The starting design is an 89-residue helical minibinder that lays its second helix across a YlbF family regulator from Anaerostipes sp. 992a.

Target: MTHRLIDSIKQSDYYRDYQECLKALKKKKDVYERFNQFRRQYYALTKDGQENFSEIEKLQQEYHALLVDTDVVEFMDAEDKVCAVMKDMYDTIAEGLEFDMDFMEG

Starting binder: MSEREEALRDIQESLDEYAAQQEGDPRALVHLLAMELRRLLAKHRDVYDEAAAAALRREVRGKLQEYRGDPEAYVAFIKRKVRELLASS

Structure prediction before any mutation:
Amino acid sequence: MTHRLIDSIKQSDYYRDYQECLKALKKKKDVYERFNQFRRQYYALTKDGQENFSEIEKLQQEYHALLVDTDVVEFMDAEDKVCAVMKDMYDTIAEGLEFDMDFMEG
Amino acid sequence: MSEREEALRDIQESLDEYAAQQEGDPRALVHLLAMELRRLLAKHRDVYDEAAAAALRREVRGKLQEYRGDPEAYVAFIKRKVRELLASS
């Protein structure tokens, strides 16, 4: 069951586009490395809810030229599309499952 | 003016200024605006419920595809959602 869903996603236009955008980004090795540096730093600043707005501002300013690079924008856009579809599928599955809650009603 | 009203004004004005200062690909600006909102919410963390702000951030990020390439409409959407966040009791 799960493998068939994964195969279906891998055959989709949005996943193919994501992979093509990733490949294009990787051809620009310096851009790809800087983008990964940005993502690691941004994640570290934001993961625990303890973000300092001044540090976020500095990071955004430092990486601004990168974040407007066409290949980076195309990749972020394509990645967001995959994430949006995955979120929608997760929500649909969660809504469709009926859990036995009889122990809660007792 | 209350702390919430001051925060609302600061966030909305800052988003307008941020958008006005950016040039180039409107798709880039949409992504940058989502990141800028996170910074501005961190600046004003004392005036709202953190769970509500997290829900707002998720909603704003979840609409990136809907507003793809349309930063003006995205700013208007974000400003409306922030007003709703800061108006709730």

Helix 2 meets a largely hydrophobic stretch of the target, including Phe53, Leu67 and Val68, while helix 3 faces the target's Asp77 and Asp80. Nothing here has been assayed: structures and binding effects alike are model predictions. Each mutant is built on, and compared with, the best design so far, called the reference.

The first mutant combines p.Arg27Lys, p.Leu32Ala and p.Met35Ile. Arg27 forms a salt bridge with target Glu74, Leu32 rests on target Leu67, and Met35 on Leu67 and Phe38. Relative to the reference, the predicted interaction is far weaker. No reliable pose emerges; lost hydrophobic packing is plausible, but the mutations cannot be separated.

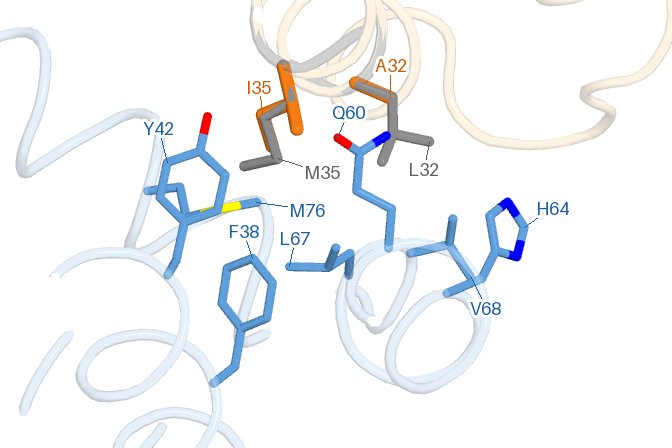
Binder p.Met35Ile and p.Leu32Ala overlaid on the earlier pose near target Phe38 and Leu67, with old side chains gray, new ones orange and target residues blue. The close-ups each come from a single predicted structure, whose polar contacts are dashed; the text counts only contacts that most of the models share.

In helix 1, p.Gln22Asn shortens an amide that hydrogen-bonds to target His64. This mutant is a better predicted binder and becomes the reference. Asn22 keeps the bond, and binder Met35 gains contact with target Tyr42. The shorter amide may hold the histidine with less flexibility to give up.

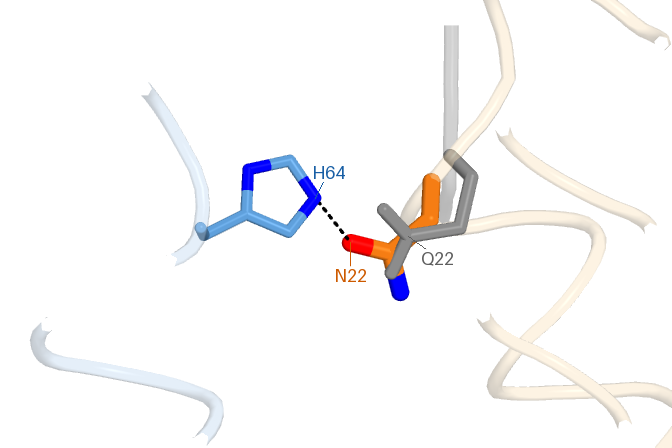
Binder p.Gln22Asn beside target His64.

Next come p.Leu32Val, p.Arg38Tyr and p.Leu64Tyr. Leu32 lies against target Leu67 and Leu64 against target Asp80, while Arg38 binds the target's Thr46 backbone and Glu51 carboxylate. Together they appear to impair modelled binding severely, leaving no dependable pose. Tyrosine cannot replace arginine's salt bridge, though any of the three could be responsible.

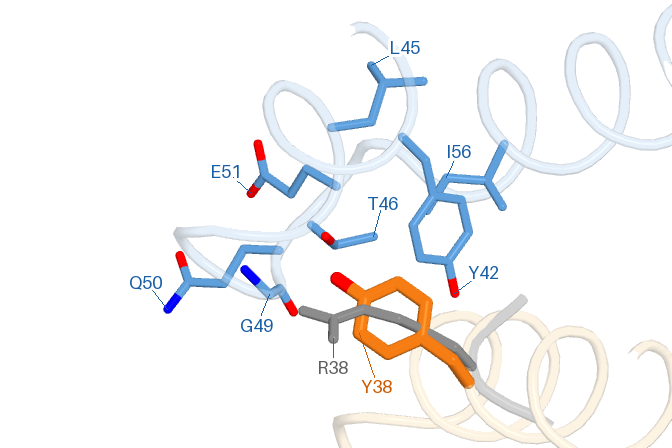
Binder p.Arg38Tyr near target Thr46 and Glu51.

The mutation p.His31Tyr changes a helix 2 residue that sits on target Met76 and hydrogen-bonds to Asp77. The predicted interaction becomes far weaker, with no convincing placement. The longer tyrosine probably cannot fit here while preserving that bond.

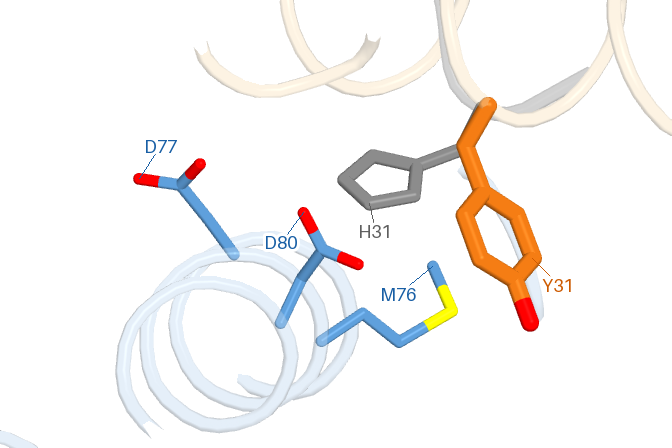
Binder p.His31Tyr near target Met76, Asp77 and Asp80.

Another mutant joins p.Asp25Ser, p.Arg27Glu and p.Leu64Val. Loop residue Asp25 grazes target Val73, Arg27 pairs with target Glu74, and Leu64 contacts target Asp80. It is a much worse predicted binder and finds no settled pose. Reversing a charge beside Glu74 is a natural suspect, although that change is not isolated.

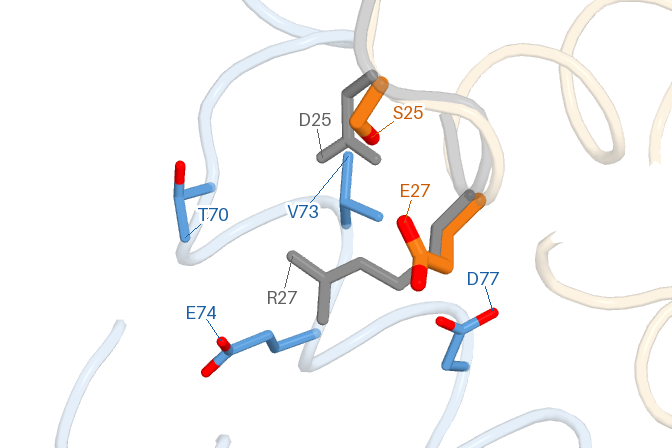
Binder p.Arg27Glu and p.Asp25Ser overlaid on the earlier pose near target Val73, Glu74 and Asp77.

In helix 4, p.Ala73Gly removes a methyl group that has no stable target contact. It appears to have essentially no effect on computed binding, and the reference stands. Glycine makes no contact either, as expected away from the interface.

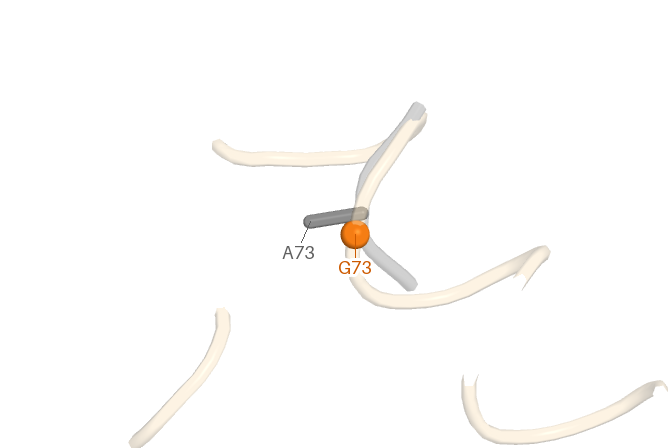
Binder p.Ala73Gly, with no target residue close enough to draw.

The loop mutation p.Asp49Ser also alters a residue without a lasting partner. The predicted interaction is neither stronger nor weaker, so it is not kept. Ser49 stays clear of the target. Binder Met35 loses target Tyr42, and binder Arg38 and Arg45 loosen on the target loop, suggesting some slack in those contacts.

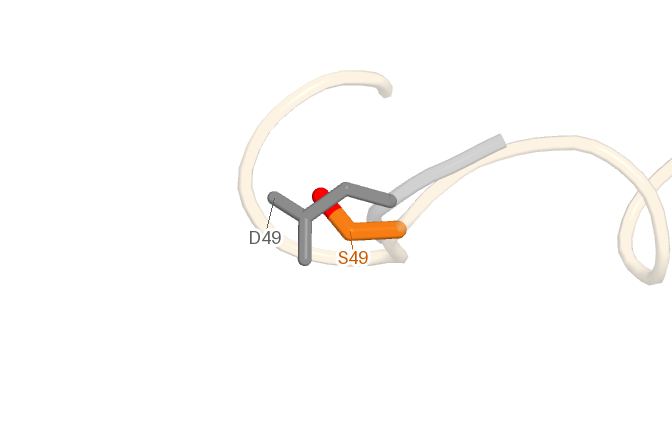
Binder p.Asp49Ser, with no target residue within drawing range.

The following mutant carries p.Tyr18Phe, p.Met35Arg and p.Gln65Arg. Tyr18 brushes target Gln60, Met35 nestles against target Tyr42 and Leu67, and Gln65 hydrogen-bonds to the target's Asp77 backbone and Asp80. It is predicted to bind far worse, without a trustworthy pose. Burying a charge at position 35 could be costly, but so could disturbing Gln65's bonds.

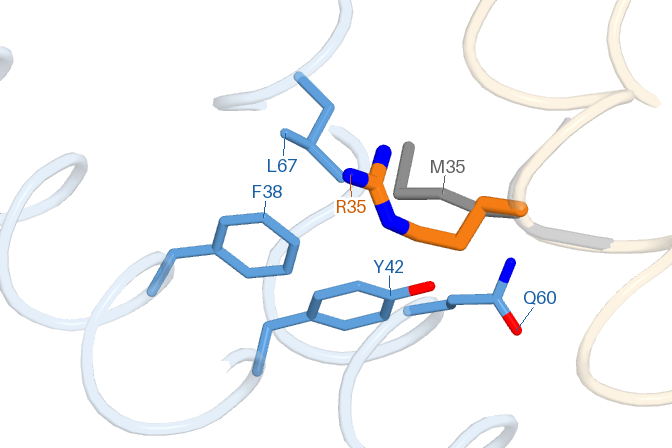
Binder p.Met35Arg overlaid on the earlier pose among target Phe38, Tyr42, Gln60 and Leu67.

Along helix 2, p.Glu36Ser, p.Arg39His and p.Lys43Val come together. Glu36 skims target Gln60, Arg39 lies across target Phe53 and Ile56 and pairs with Glu57, and Lys43 leans on Phe53. The set appears to damage modelled binding badly, and no clear pose remains. The shorter replacements may leave Phe53 uncovered.

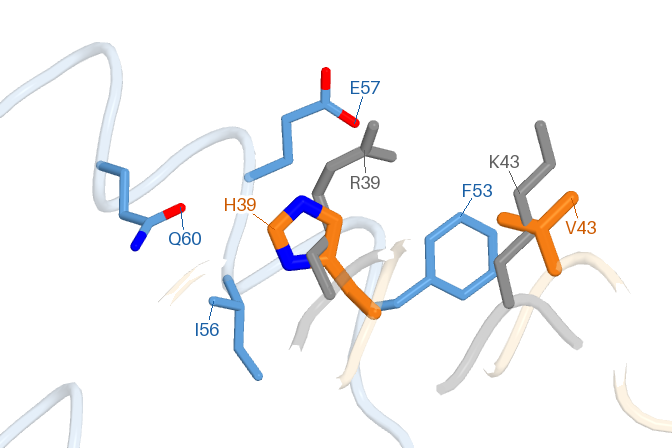
Binder p.Arg39His and p.Lys43Val near target Phe53, Ile56 and Glu57.

With p.Leu32Thr, p.Arg39Ile and p.Arg61Gln, the contacts at stake are Leu32's with target Leu67, Arg39's with target Phe53, Ile56 and Glu57, and Arg61's salt bridge to target Asp80. The predicted interaction is much weaker, with the binder's position unresolved. Polar threonine may suit Leu67 poorly, and isoleucine lacks arginine's reach and charge; neither explanation is tested alone.

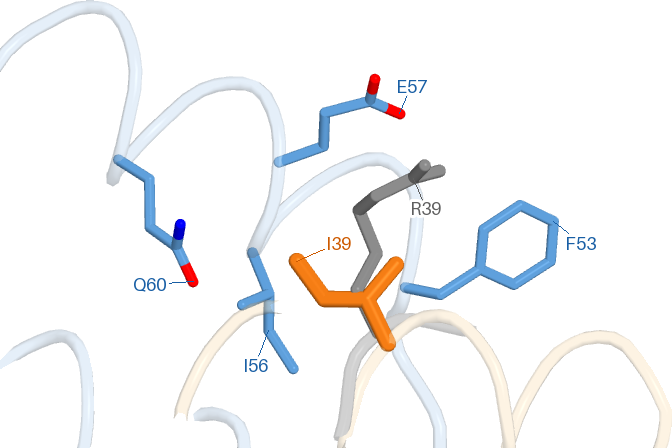
Binder p.Arg39Ile near target Phe53, Ile56 and Glu57.

The combination p.Tyr18Phe, p.Glu36Lys and p.Gln65Gly alters two residues at the fringe of target Gln60, plus the glutamine bonded to target Asp77 and Asp80. This is a far worse predicted binder, again lacking a credible pose. Glycine removes the amide and tends to destabilize helices, which may contribute.

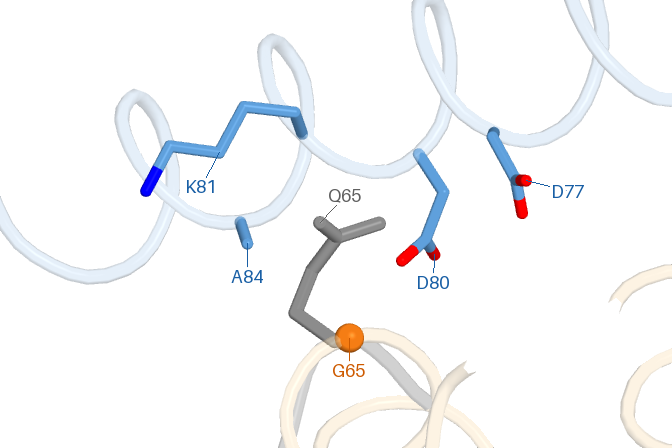
Binder p.Gln65Gly overlaid on the earlier pose near target Asp77, Asp80 and Lys81.

On its own, p.Asp25His replaces the loop aspartate that only just reaches target Val73. It appears to improve computed binding and joins Asn22 in the reference. His25 settles on target Val68; binder Glu36 gains a hydrogen bond to target Gln60, while binder Arg39 loses its salt bridge. A ring probably suits the nonpolar valine surface better than a carboxylate does.

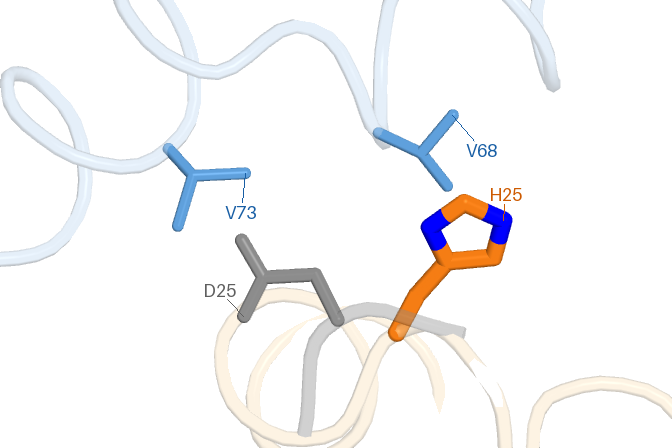
Binder p.Asp25His beside target Val68 and Val73.

Then come p.Arg39Lys, p.Ala42Asn and p.Arg61Asn. Arg39 covers target Phe53, Ile56 and Glu57, Ala42 touches Phe53, and Arg61 now scarcely meets target Asp80. The predicted interaction is about unchanged, and the reference stays. Lys39 keeps the packing and pairs with Glu57, Asn42 bonds to the target backbone at Gln50, Asn52 and Phe53, and Asn61 remains marginal. Binder Arg38 and Arg45 lose their bonds to target Glu51, perhaps cancelling the gains.

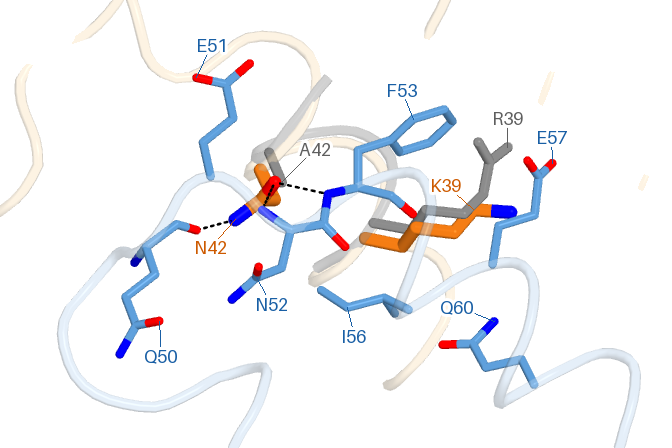
Binder p.Arg39Lys and p.Ala42Asn near target Gln50, Asn52, Phe53 and Glu57.

Early in helix 2, p.Ala28Val enlarges a residue lying against target Val68. The mutant is expected to bind far worse and has no secure pose. The surfaces probably approach too closely here for a branched side chain.

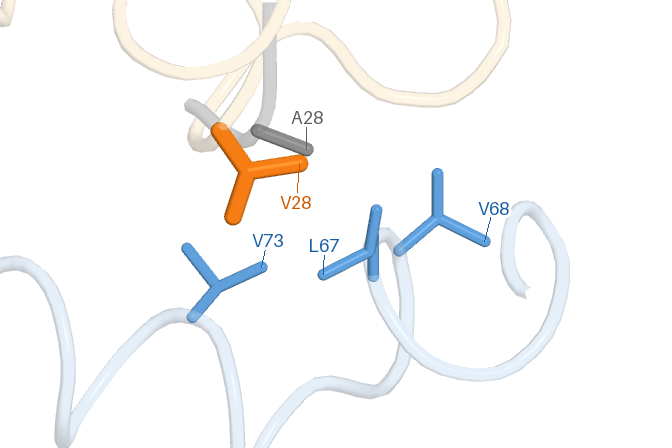
Binder p.Ala28Val overlaid on the earlier pose near target Leu67, Val68 and Val73.

The mutation p.Asn22Ile replaces the amide bonded to target His64. It appears to impair modelled binding greatly. Ile22 touches the histidine but cannot hydrogen-bond to it. Binder Arg39 regains its salt bridge, while binder Met35 and Arg68 lose packing on target Leu67 and Asp77, respectively. Since glutamine and asparagine both make the His64 bond, polarity probably matters here.

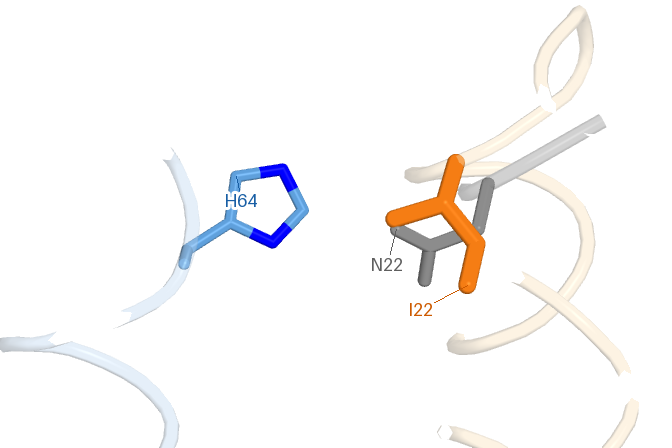
Binder p.Asn22Ile beside target His64.

A further mutant combines p.Val30Pro, p.Arg39Lys and p.Arg61Gln. Val30 has no regular target partner, Arg39 spans target Phe53, Ile56 and Glu57, and Arg61 hardly reaches target Asp80. The predicted interaction is stronger, and all three are kept. Pro30 stays off the target, Lys39 preserves the packing, and Gln61 hydrogen-bonds to Asp80. Binder Ala42 gains contact with target Glu51, and Met35's backbone replaces Glu36 in bonding to target Gln60. These bonds may help, but no mutation earns individual credit: Lys39 and Gln61 each appeared earlier in mutants that brought no gain.

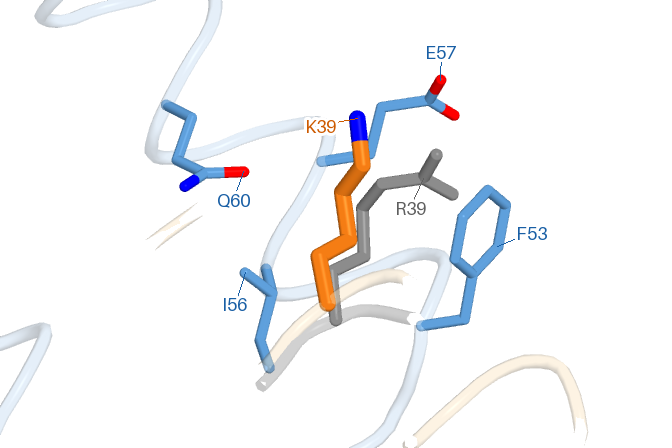
Binder p.Arg39Lys near target Phe53, Ile56, Glu57 and Gln60.

This is the best design overall, carrying p.Gln22Asn, p.Asp25His, p.Val30Pro, p.Arg39Lys and p.Arg61Gln, and it is predicted to bind far better than the start.

Final binder: MSEREEALRDIQESLDEYAAQNEGHPRALPHLLAMELRKLLAKHRDVYDEAAAAALRREVQGKLQEYRGDPEAYVAFIKRKVRELLASS

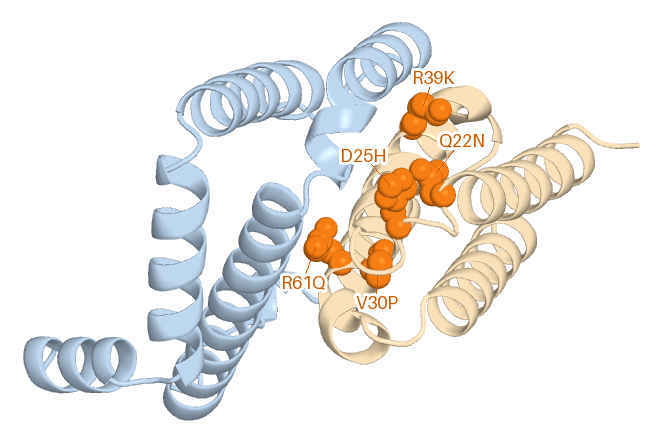
The final complex, with the target pale blue, the binder pale orange and side chains that differ from the start as orange spheres.

The predictions favor a close-fitting helix 2 with polar contacts around it. Single mutants give the clearest guidance: a short amide at binder position 22 for target His64, histidine at 25 and a small alanine at 28 for target Val68, and histidine at 31 for target Met76 and Asp77. Avoid isoleucine at 22 and extra bulk at 28 or 31.

The remaining preferences rest on contacts and combined mutations, so they are less certain. Binder Leu32 and Met35 supply hydrophobic cover for target Leu67 and Phe38, and long basic side chains at 39 and 43 cover target Phe53. Binder Arg38 and Arg45 hold the target loop around Glu51, while Arg27, Gln61, Gln65 and Arg68 offer positive charges or amides to the target's Glu74, Asp77 and Asp80. The models argue against shrinking or charging the hydrophobic center, placing an acid opposite that acidic patch, or stripping the side chain from position 65.